The target is an NADH:ubiquinone oxidoreductase 30kDa subunit domain-containing protein from a Candidatus Bathyarchaeota archaeon.

Target sequence: MEKENEIAEKLKKHLKNNVFEVKIPRERRIFVKIGKTALKDAVKYLVHELGFTHLSTITGADTSEEIELIYHLAYKGSIELSLKTTVPKEKPVVPTITDIIPGAVLYEREVHDLLGVAFEGHPDLSPLVLPEEWPERVYPLRKEYTLEKLRKLTESTES

Starting minibinder sequence: QSETERFLEFLEEGKEVVKEALEEGGMSPEEVVEKIEEIFEQRPGINPRFEQAFLRFVRAVLLQ

Co-folded model of the target and the binder:
Amino acid sequence: MEKENEIAEKLKKHLKNNVFEVKIPRERRIFVKIGKTALKDAVKYLVHELGFTHLSTITGADTSEEIELIYHLAYKGSIELSLKTTVPKEKPVVPTITDIIPGAVLYEREVHDLLGVAFEGHPDLSPLVLPEEWPERVYPLRKEYTLEKLRKLTESTES
Amino acid sequence: QSETERFLEFLEEGKEVVKEALEEGGMSPEEVVEKIEEIFEQRPGINPRFEQAFLRFVRAVLLQ
């Protein structure tokens, strides 16, 4: 785990008190939790200085008061780093990373559709995975949207 | 049957599998994913990109 420990130490040194947690449970697997204001700087550093140029996916989850975002980055197909941050549910905004990793464009649209995270500077956050007639600002994987509530919201008549 | 109705029917089944996994336990994340993939196989007309995004959501929820 020498490479993984070196990467972790470089991240801690660069991001300082914005690193909340680092875990290296096994070879080639790193988990890092950061404050949301450090997200873009962390991605830039990982890509440009540490060589994590491949974005495997972006995932999100509703944890009740917050939306958790995880950016899964890879170094030459060998080391995978999960960069985690959270945003408040009432103001779920982060900057886009599409200017650093253009391949993020569709992953960010998916997270916006399903969980309602806004990615400032994204070129096109139009719906990608929701039905065409799906109501605006209804994010089906948020906990407040029970199936009963979703059925009511999608049964609305044209107005 | 509208696209929205097919989407909601899947969402109901998929969310129920995740809820049962979180509340009762006894299924590995891989078993949950497999069960959801079986639901997708039985429901034609669901956007494959949504299927992949939903599976990412499931993994994020179960692996926390």

All structures and binding outcomes described here are computer predictions rather than measurements.

The first mutant carries T4V in binder helix 1, where the threonine rests against target W134 and T154. In short, T4V is predicted to leave binding unchanged, and the starting design remains the baseline. Valine keeps these contacts and adds target P131 and E133, but binder E3 loses its hydrogen bond to the backbone of target E132. The gain and loss may offset each other.

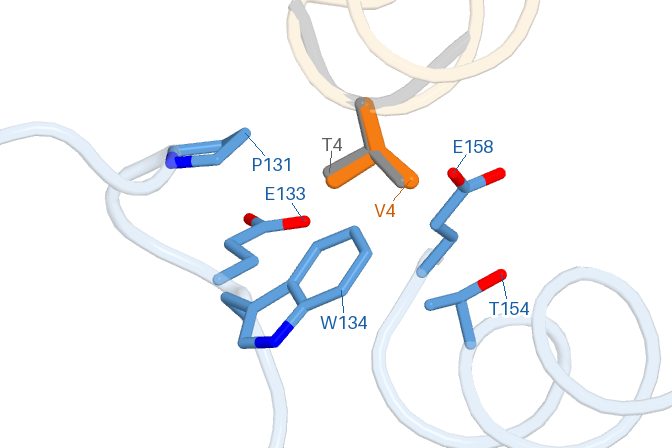
T4V is shown with the old side chain in gray, the new one in orange, and target P131, E133, W134, T154 and E158 in blue. Dashes in these pictures mark polar contacts in a single prediction; the text goes by what most predictions agree on, which may be fewer bonds.

The next mutant is V33K/R56D/A60L/Q64R. V33, in helix 2, has no stable target contact. In helix 3, R56 lies against target Y107 and forms a salt bridge with E110, while A60 only grazes target T59, G60 and A61. Loop residue Q64 grazes target E68. Following these mutations, predicted binding is enhanced, and the mutant becomes the baseline.

Binder L60 now packs against target T59, G60, A61 and I70. D56 gives up the salt bridge, instead hydrogen bonding to target T57 and contacting T59. R64 reaches target T63, and K33 makes no lasting contact. Elsewhere, binder R49 gains target L106 and binder A53 loses its packing against target E110. Fuller coverage of the target's strands probably helps, although no single mutation can be credited.

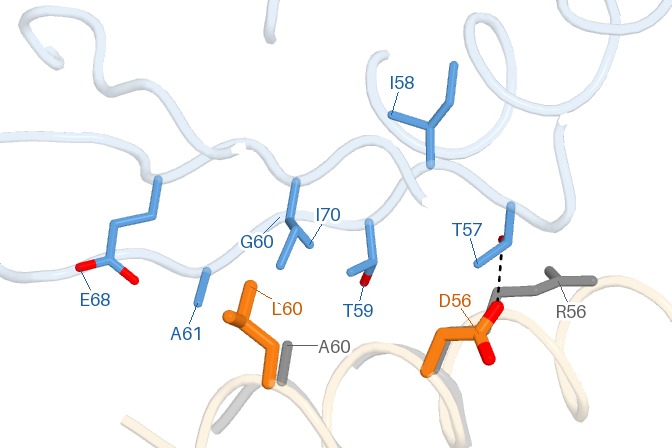
R56D and A60L are shown with target T57, I58, T59, G60, A61, E68 and I70.

L63E replaces a helix 3 leucine that has no stable contact with the target. After L63E, the predicted affinity is higher, and the mutation joins the baseline. The glutamate only brushes target R29 and F31, so direct contacts explain little. It may help by placing a negative charge near the arginine or by removing an exposed hydrophobic side chain.

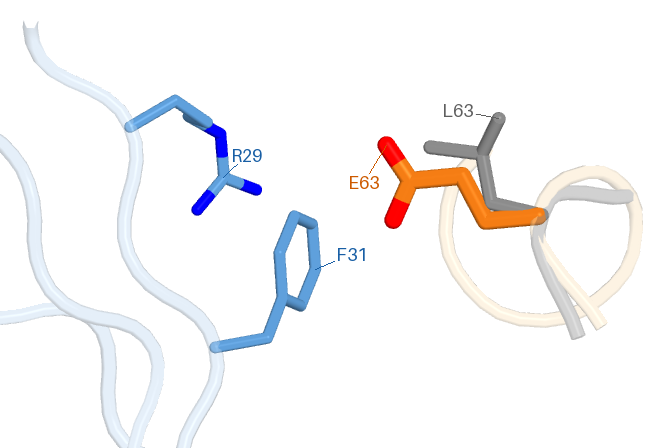
L63E is shown with target R29 and F31.

E9D/F57Y/R59Q alters helices 1 and 3. Binder E9 makes marginal contact with target R151, and R59 has no consistent partner. F57 packs against target A61 and L141, with a backbone hydrogen bond to target T59. For this mutant, the computed affinity improves, and all three mutations are carried forward. D9 forms a salt bridge with target R151, which binder E12 also engages. Y57 keeps the ring's packing without the backbone hydrogen bond, and Q59 stays out of contact. The added salt bridge is a plausible cause, but it is not tested alone.

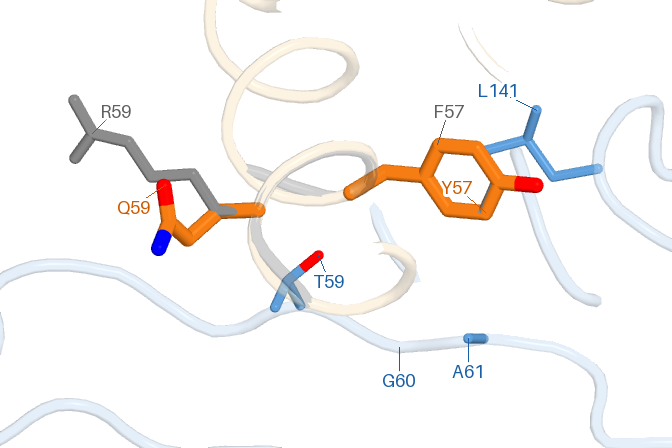
F57Y and R59Q are shown with target T59, G60, A61 and L141.

E16K reverses the charge of a helix 1 residue that has no persistent target contact. The predicted result is no change in binding, and the baseline stands. The lysine also finds no partner, which suggests that charge matters little here.

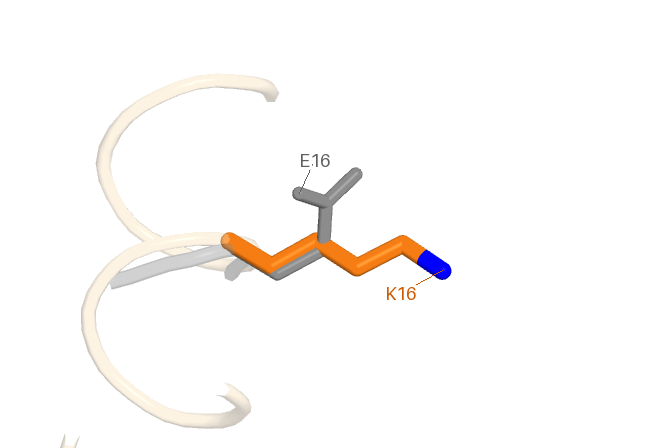
E16K is shown with no target residue close enough to draw.

In E3N/P44S/N47H, the original E3 of helix 1 contacts target P131 and hydrogen bonds to the backbone of E132, whose like charge lies nearby. Of the two binder loop residues, P44 has no regular contact and N47 skims target L128 and V129. Following these mutations, modelled binding is essentially unaltered, and none is kept. N3 removes the like-charge pairing but loses the hydrogen bond and most contact with target P131. S44 remains uninvolved, H47 settles against target V129, and binder R49 loses target L128. These small trades appear to balance.

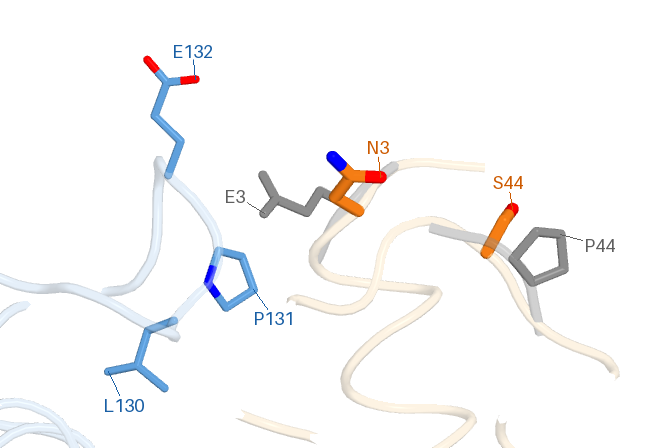
E3N and P44S are shown with target L130, P131 and E132.

K35E reverses a charge in helix 2, where the lysine makes no sustained contact with the target. After K35E, the expected affinity is about the same, and the baseline is retained. E35 is likewise outside the interface, which probably explains the tolerance. Binder R64 loses its contact with target T63 at no evident cost.

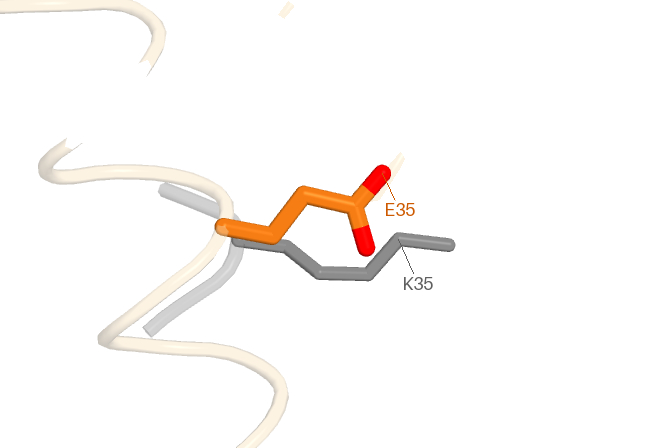
K35E is shown with no target residue near enough to appear.

N47H is next tested alone, replacing the asparagine that lightly touches target L128 and V129. For this mutant, the predicted affinity holds steady, so N47 stays. The histidine packs against target V129 and hydrogen bonds to the L128 backbone, but binder R49 again loses target L128. The two binder residues may compete for the same stretch of loop.

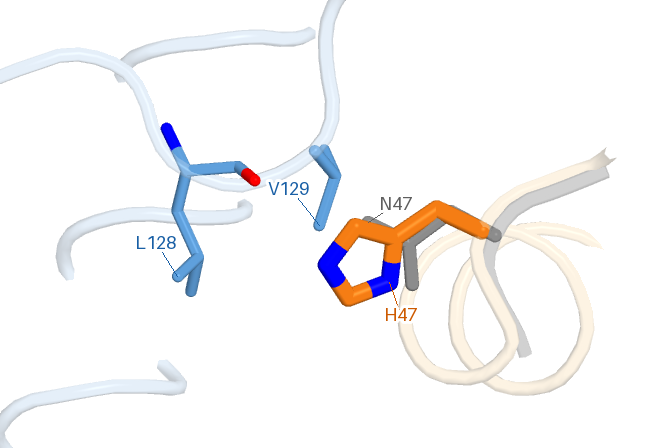
N47H is shown with target L128 and V129.

V61I enlarges a helix 3 side chain that just reaches target A61. In brief, binding is expected to be unchanged, and the mutation is not adopted. Isoleucine makes the same marginal contact, so its extra methylene seems to add no useful packing.

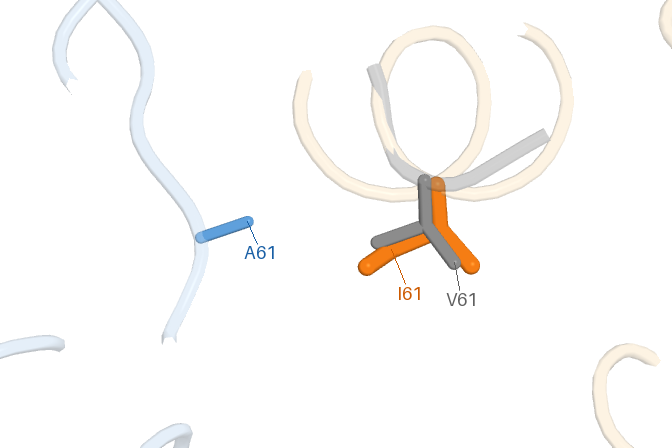
V61I is shown with target A61.

E12Y/D56V/Y57D/R64K replaces four interface residues. Binder E12 lies against target L147 and pairs with R151. D56 hydrogen bonds to target T57 and contacts T59, while Y57 covers target A61 and L141. In the current baseline, R64 touches target T63 and forms a salt bridge with E68. Following these mutations, predicted binding is greatly reduced, and the mutant is discarded. No reliable bound structure emerges, so new contacts cannot be assigned. Losing the polar pairings at positions 12 and 56, or placing a charge against hydrophobic target residues at position 57, could each contribute.

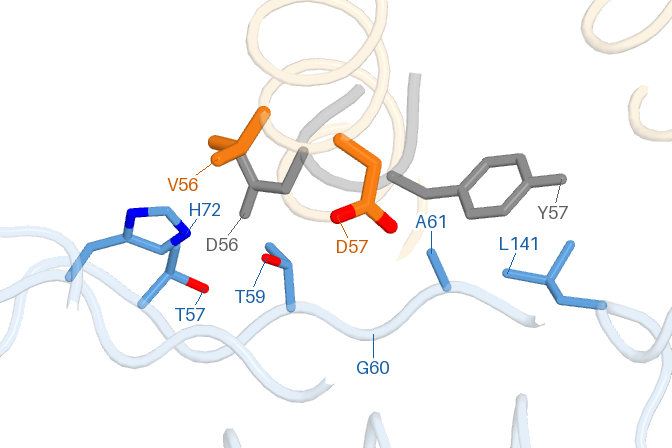
Y57D and D56V are shown with target T57, T59, G60, A61, H72 and L141.

F50D changes the helix 3 phenylalanine that sits against target L114 and V129. After F50D, the computed affinity is much lower, and the baseline keeps F50. The binder's placement becomes too uncertain to describe. This mutation alone is enough to cause the loss, probably because aspartate removes the ring's packing and is costly to bury against aliphatic side chains.

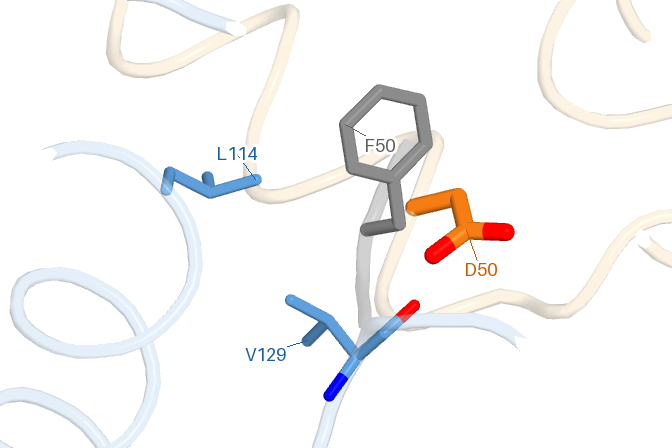
F50D is shown with target L114 and V129.

The next mutant is E3D/A53K/Y57E/R64D. Binder E3 contacts target P131 and the E132 backbone, and A53 in helix 3 grazes target T59, E110 and L114. Y57 rests on target A61 and L141, and R64 engages target T63 and E68. For this mutant, the modelled affinity declines steeply, and the baseline is unchanged.

K53 forms a salt bridge with target E110, contacts L114, and hydrogen bonds to T57 and the I58 backbone. E57 shifts to target T59 and the G60 backbone. Binder E63 gains salt bridges with target R26 and R29, and binder N47 gains target V129. However, D3 retains only a slight contact with target P131, and D64 has no stable partner. Binder F50 loses target V129, F54 loses target L141, and K15 loses its hydrogen bond to the target P140 backbone. The new polar contacts apparently cannot make up for the lost hydrophobic packing.

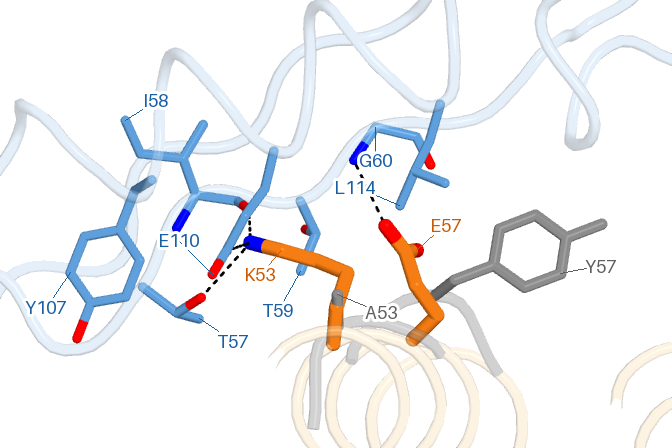
A53K and Y57E are shown with target T57, I58, T59, G60, Y107, E110 and L114.

In L8W/F50W/R64S, the original L8 of helix 1 nestles among target W134, L147, L150, R151 and T154. Binder F50 contacts target L114 and V129, and R64 contacts target T63 and E68. The predicted outcome is much weaker binding, and the mutations are dropped. No dependable binding arrangement is found. Tryptophan may be too bulky at either packed site, and serine cannot form the salt bridge, but these effects are not separated.

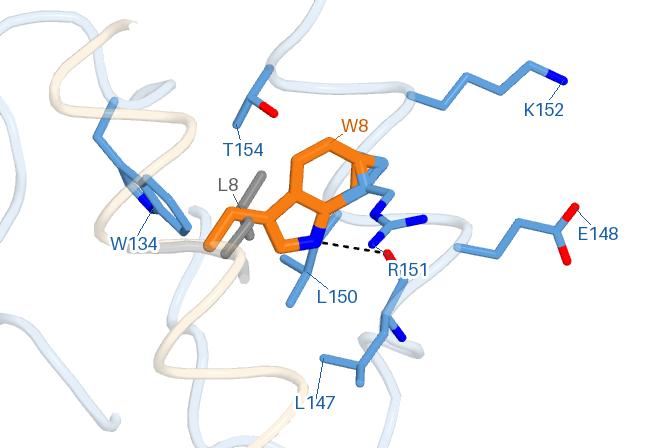
L8W is shown with target W134, L147, E148, L150, R151, K152 and T154.

E3Q/T4I/F50W/A53V alters both contacting helices. Binder E3 touches target P131 and E132, T4 touches target W134 and T154, F50 packs on target L114 and V129, and A53 lies loosely by target T59, E110 and L114. Following these mutations, binding is predicted to fall sharply, and the baseline is kept.

Q3 loses the hydrogen bond, while I4 makes the same contacts as the earlier valine. W50 adds target L141 and a hydrogen bond to the V129 backbone, and V53 presses on target E110 and L114. Binder K15 gains target L147, and E63 pairs with target R29. However, binder F7 loses target L130 and P140, and R49 loses target L106. The added bulk may displace neighboring side chains. F50W appears in both this mutant and the previous one, making it a suspect, though it is never isolated.

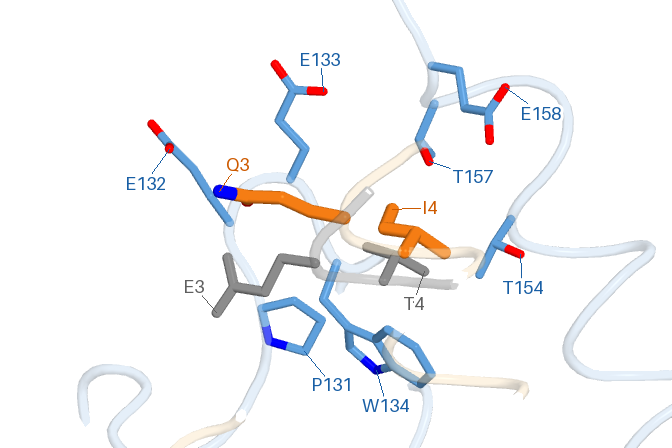
T4I and E3Q are shown with target P131, E132, E133, W134, T154, T157 and E158.

L60I/V61L/E63K modifies the end of helix 3. Binder L60 covers target T59, G60, A61 and I70, while V61 and E63 lightly touch target A61 and F31, respectively. After these mutations, the expected affinity is lower, and none is retained. I60 and L61 keep their predecessors' contacts, K63 has no stable partner, and binder D56 loses its packing against target T57. A positive charge near target R29 may be unfavorable, consistent with the gain from L63E, although the altered shapes at positions 60 and 61 could also matter.

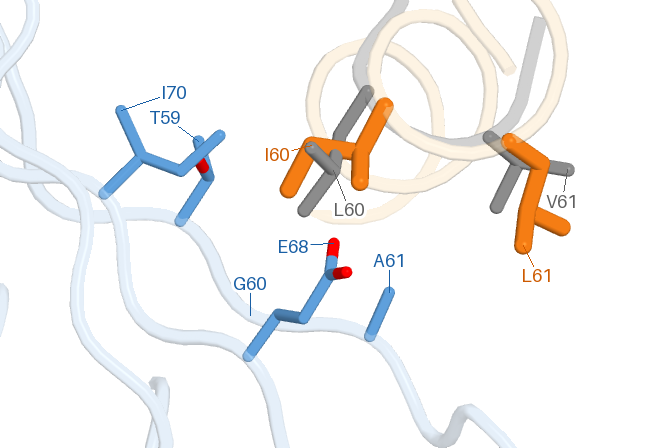
L60I and V61L are shown with target T59, G60, A61, E68 and I70.

F54I replaces a helix 3 phenylalanine that packs against target L141. For F54I, the predicted affinity declines greatly, so F54 is kept. Isoleucine still touches target L141, but binder L8 loses target L147 and binder L60 loses target T59. Binder K15 trades its hydrogen bond to the target P140 backbone for contact with L147. These scattered changes suggest that the ring helps seat both helices, a role the smaller, branched side chain does not fill.

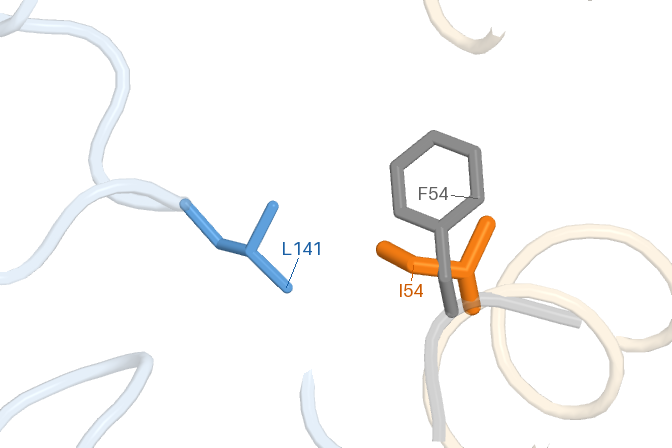
F54I is shown with target L141.

The best design overall carries E9D/V33K/R56D/F57Y/R59Q/A60L/L63E/Q64R. It has a confidently modelled interface and is predicted to bind far better than the starting design.

Final sequence: QSETERFLDFLEEGKEVVKEALEEGGMSPEEVKEKIEEIFEQRPGINPRFEQAFLDYVQLVLER

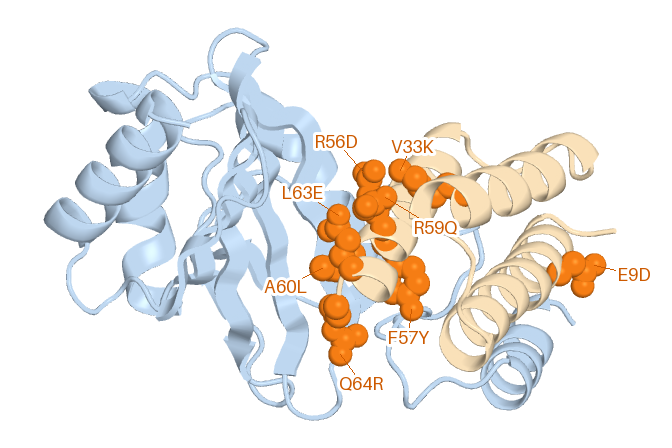
The final complex is shown with the target in pale blue, the binder in pale orange, and side chains that differ from the start as orange spheres.

The predictions favor a binder that covers the target's hydrophobic surface with closely fitting side chains from helices 1 and 3. The clearest preferences are phenylalanine at binder position 50, against target L114 and V129, and at position 54, against target L141. The favored design also places F7 on target L130, P131, W134 and P140, and L8 among target W134, L147 and L150. An aromatic residue at position 57 and leucine at position 60 extend the packing onto the target's strands.

Around this core, the predictions favor acidic residues at binder positions 9 and 12 for target R151, aspartate at 56 for target T57, glutamate at 63 near target R29, and arginine at 64 for target E68. Of these, only position 63 is tested alone. The substitutions tried at binder positions 4, 16, 35, 47 and 61 make little difference on their own. The predictions argue against aspartate at position 50 and isoleucine at 54 and, less directly, against acidic residues at 57, tryptophan at 8 or 50, and new polar contacts gained at the expense of hydrophobic packing.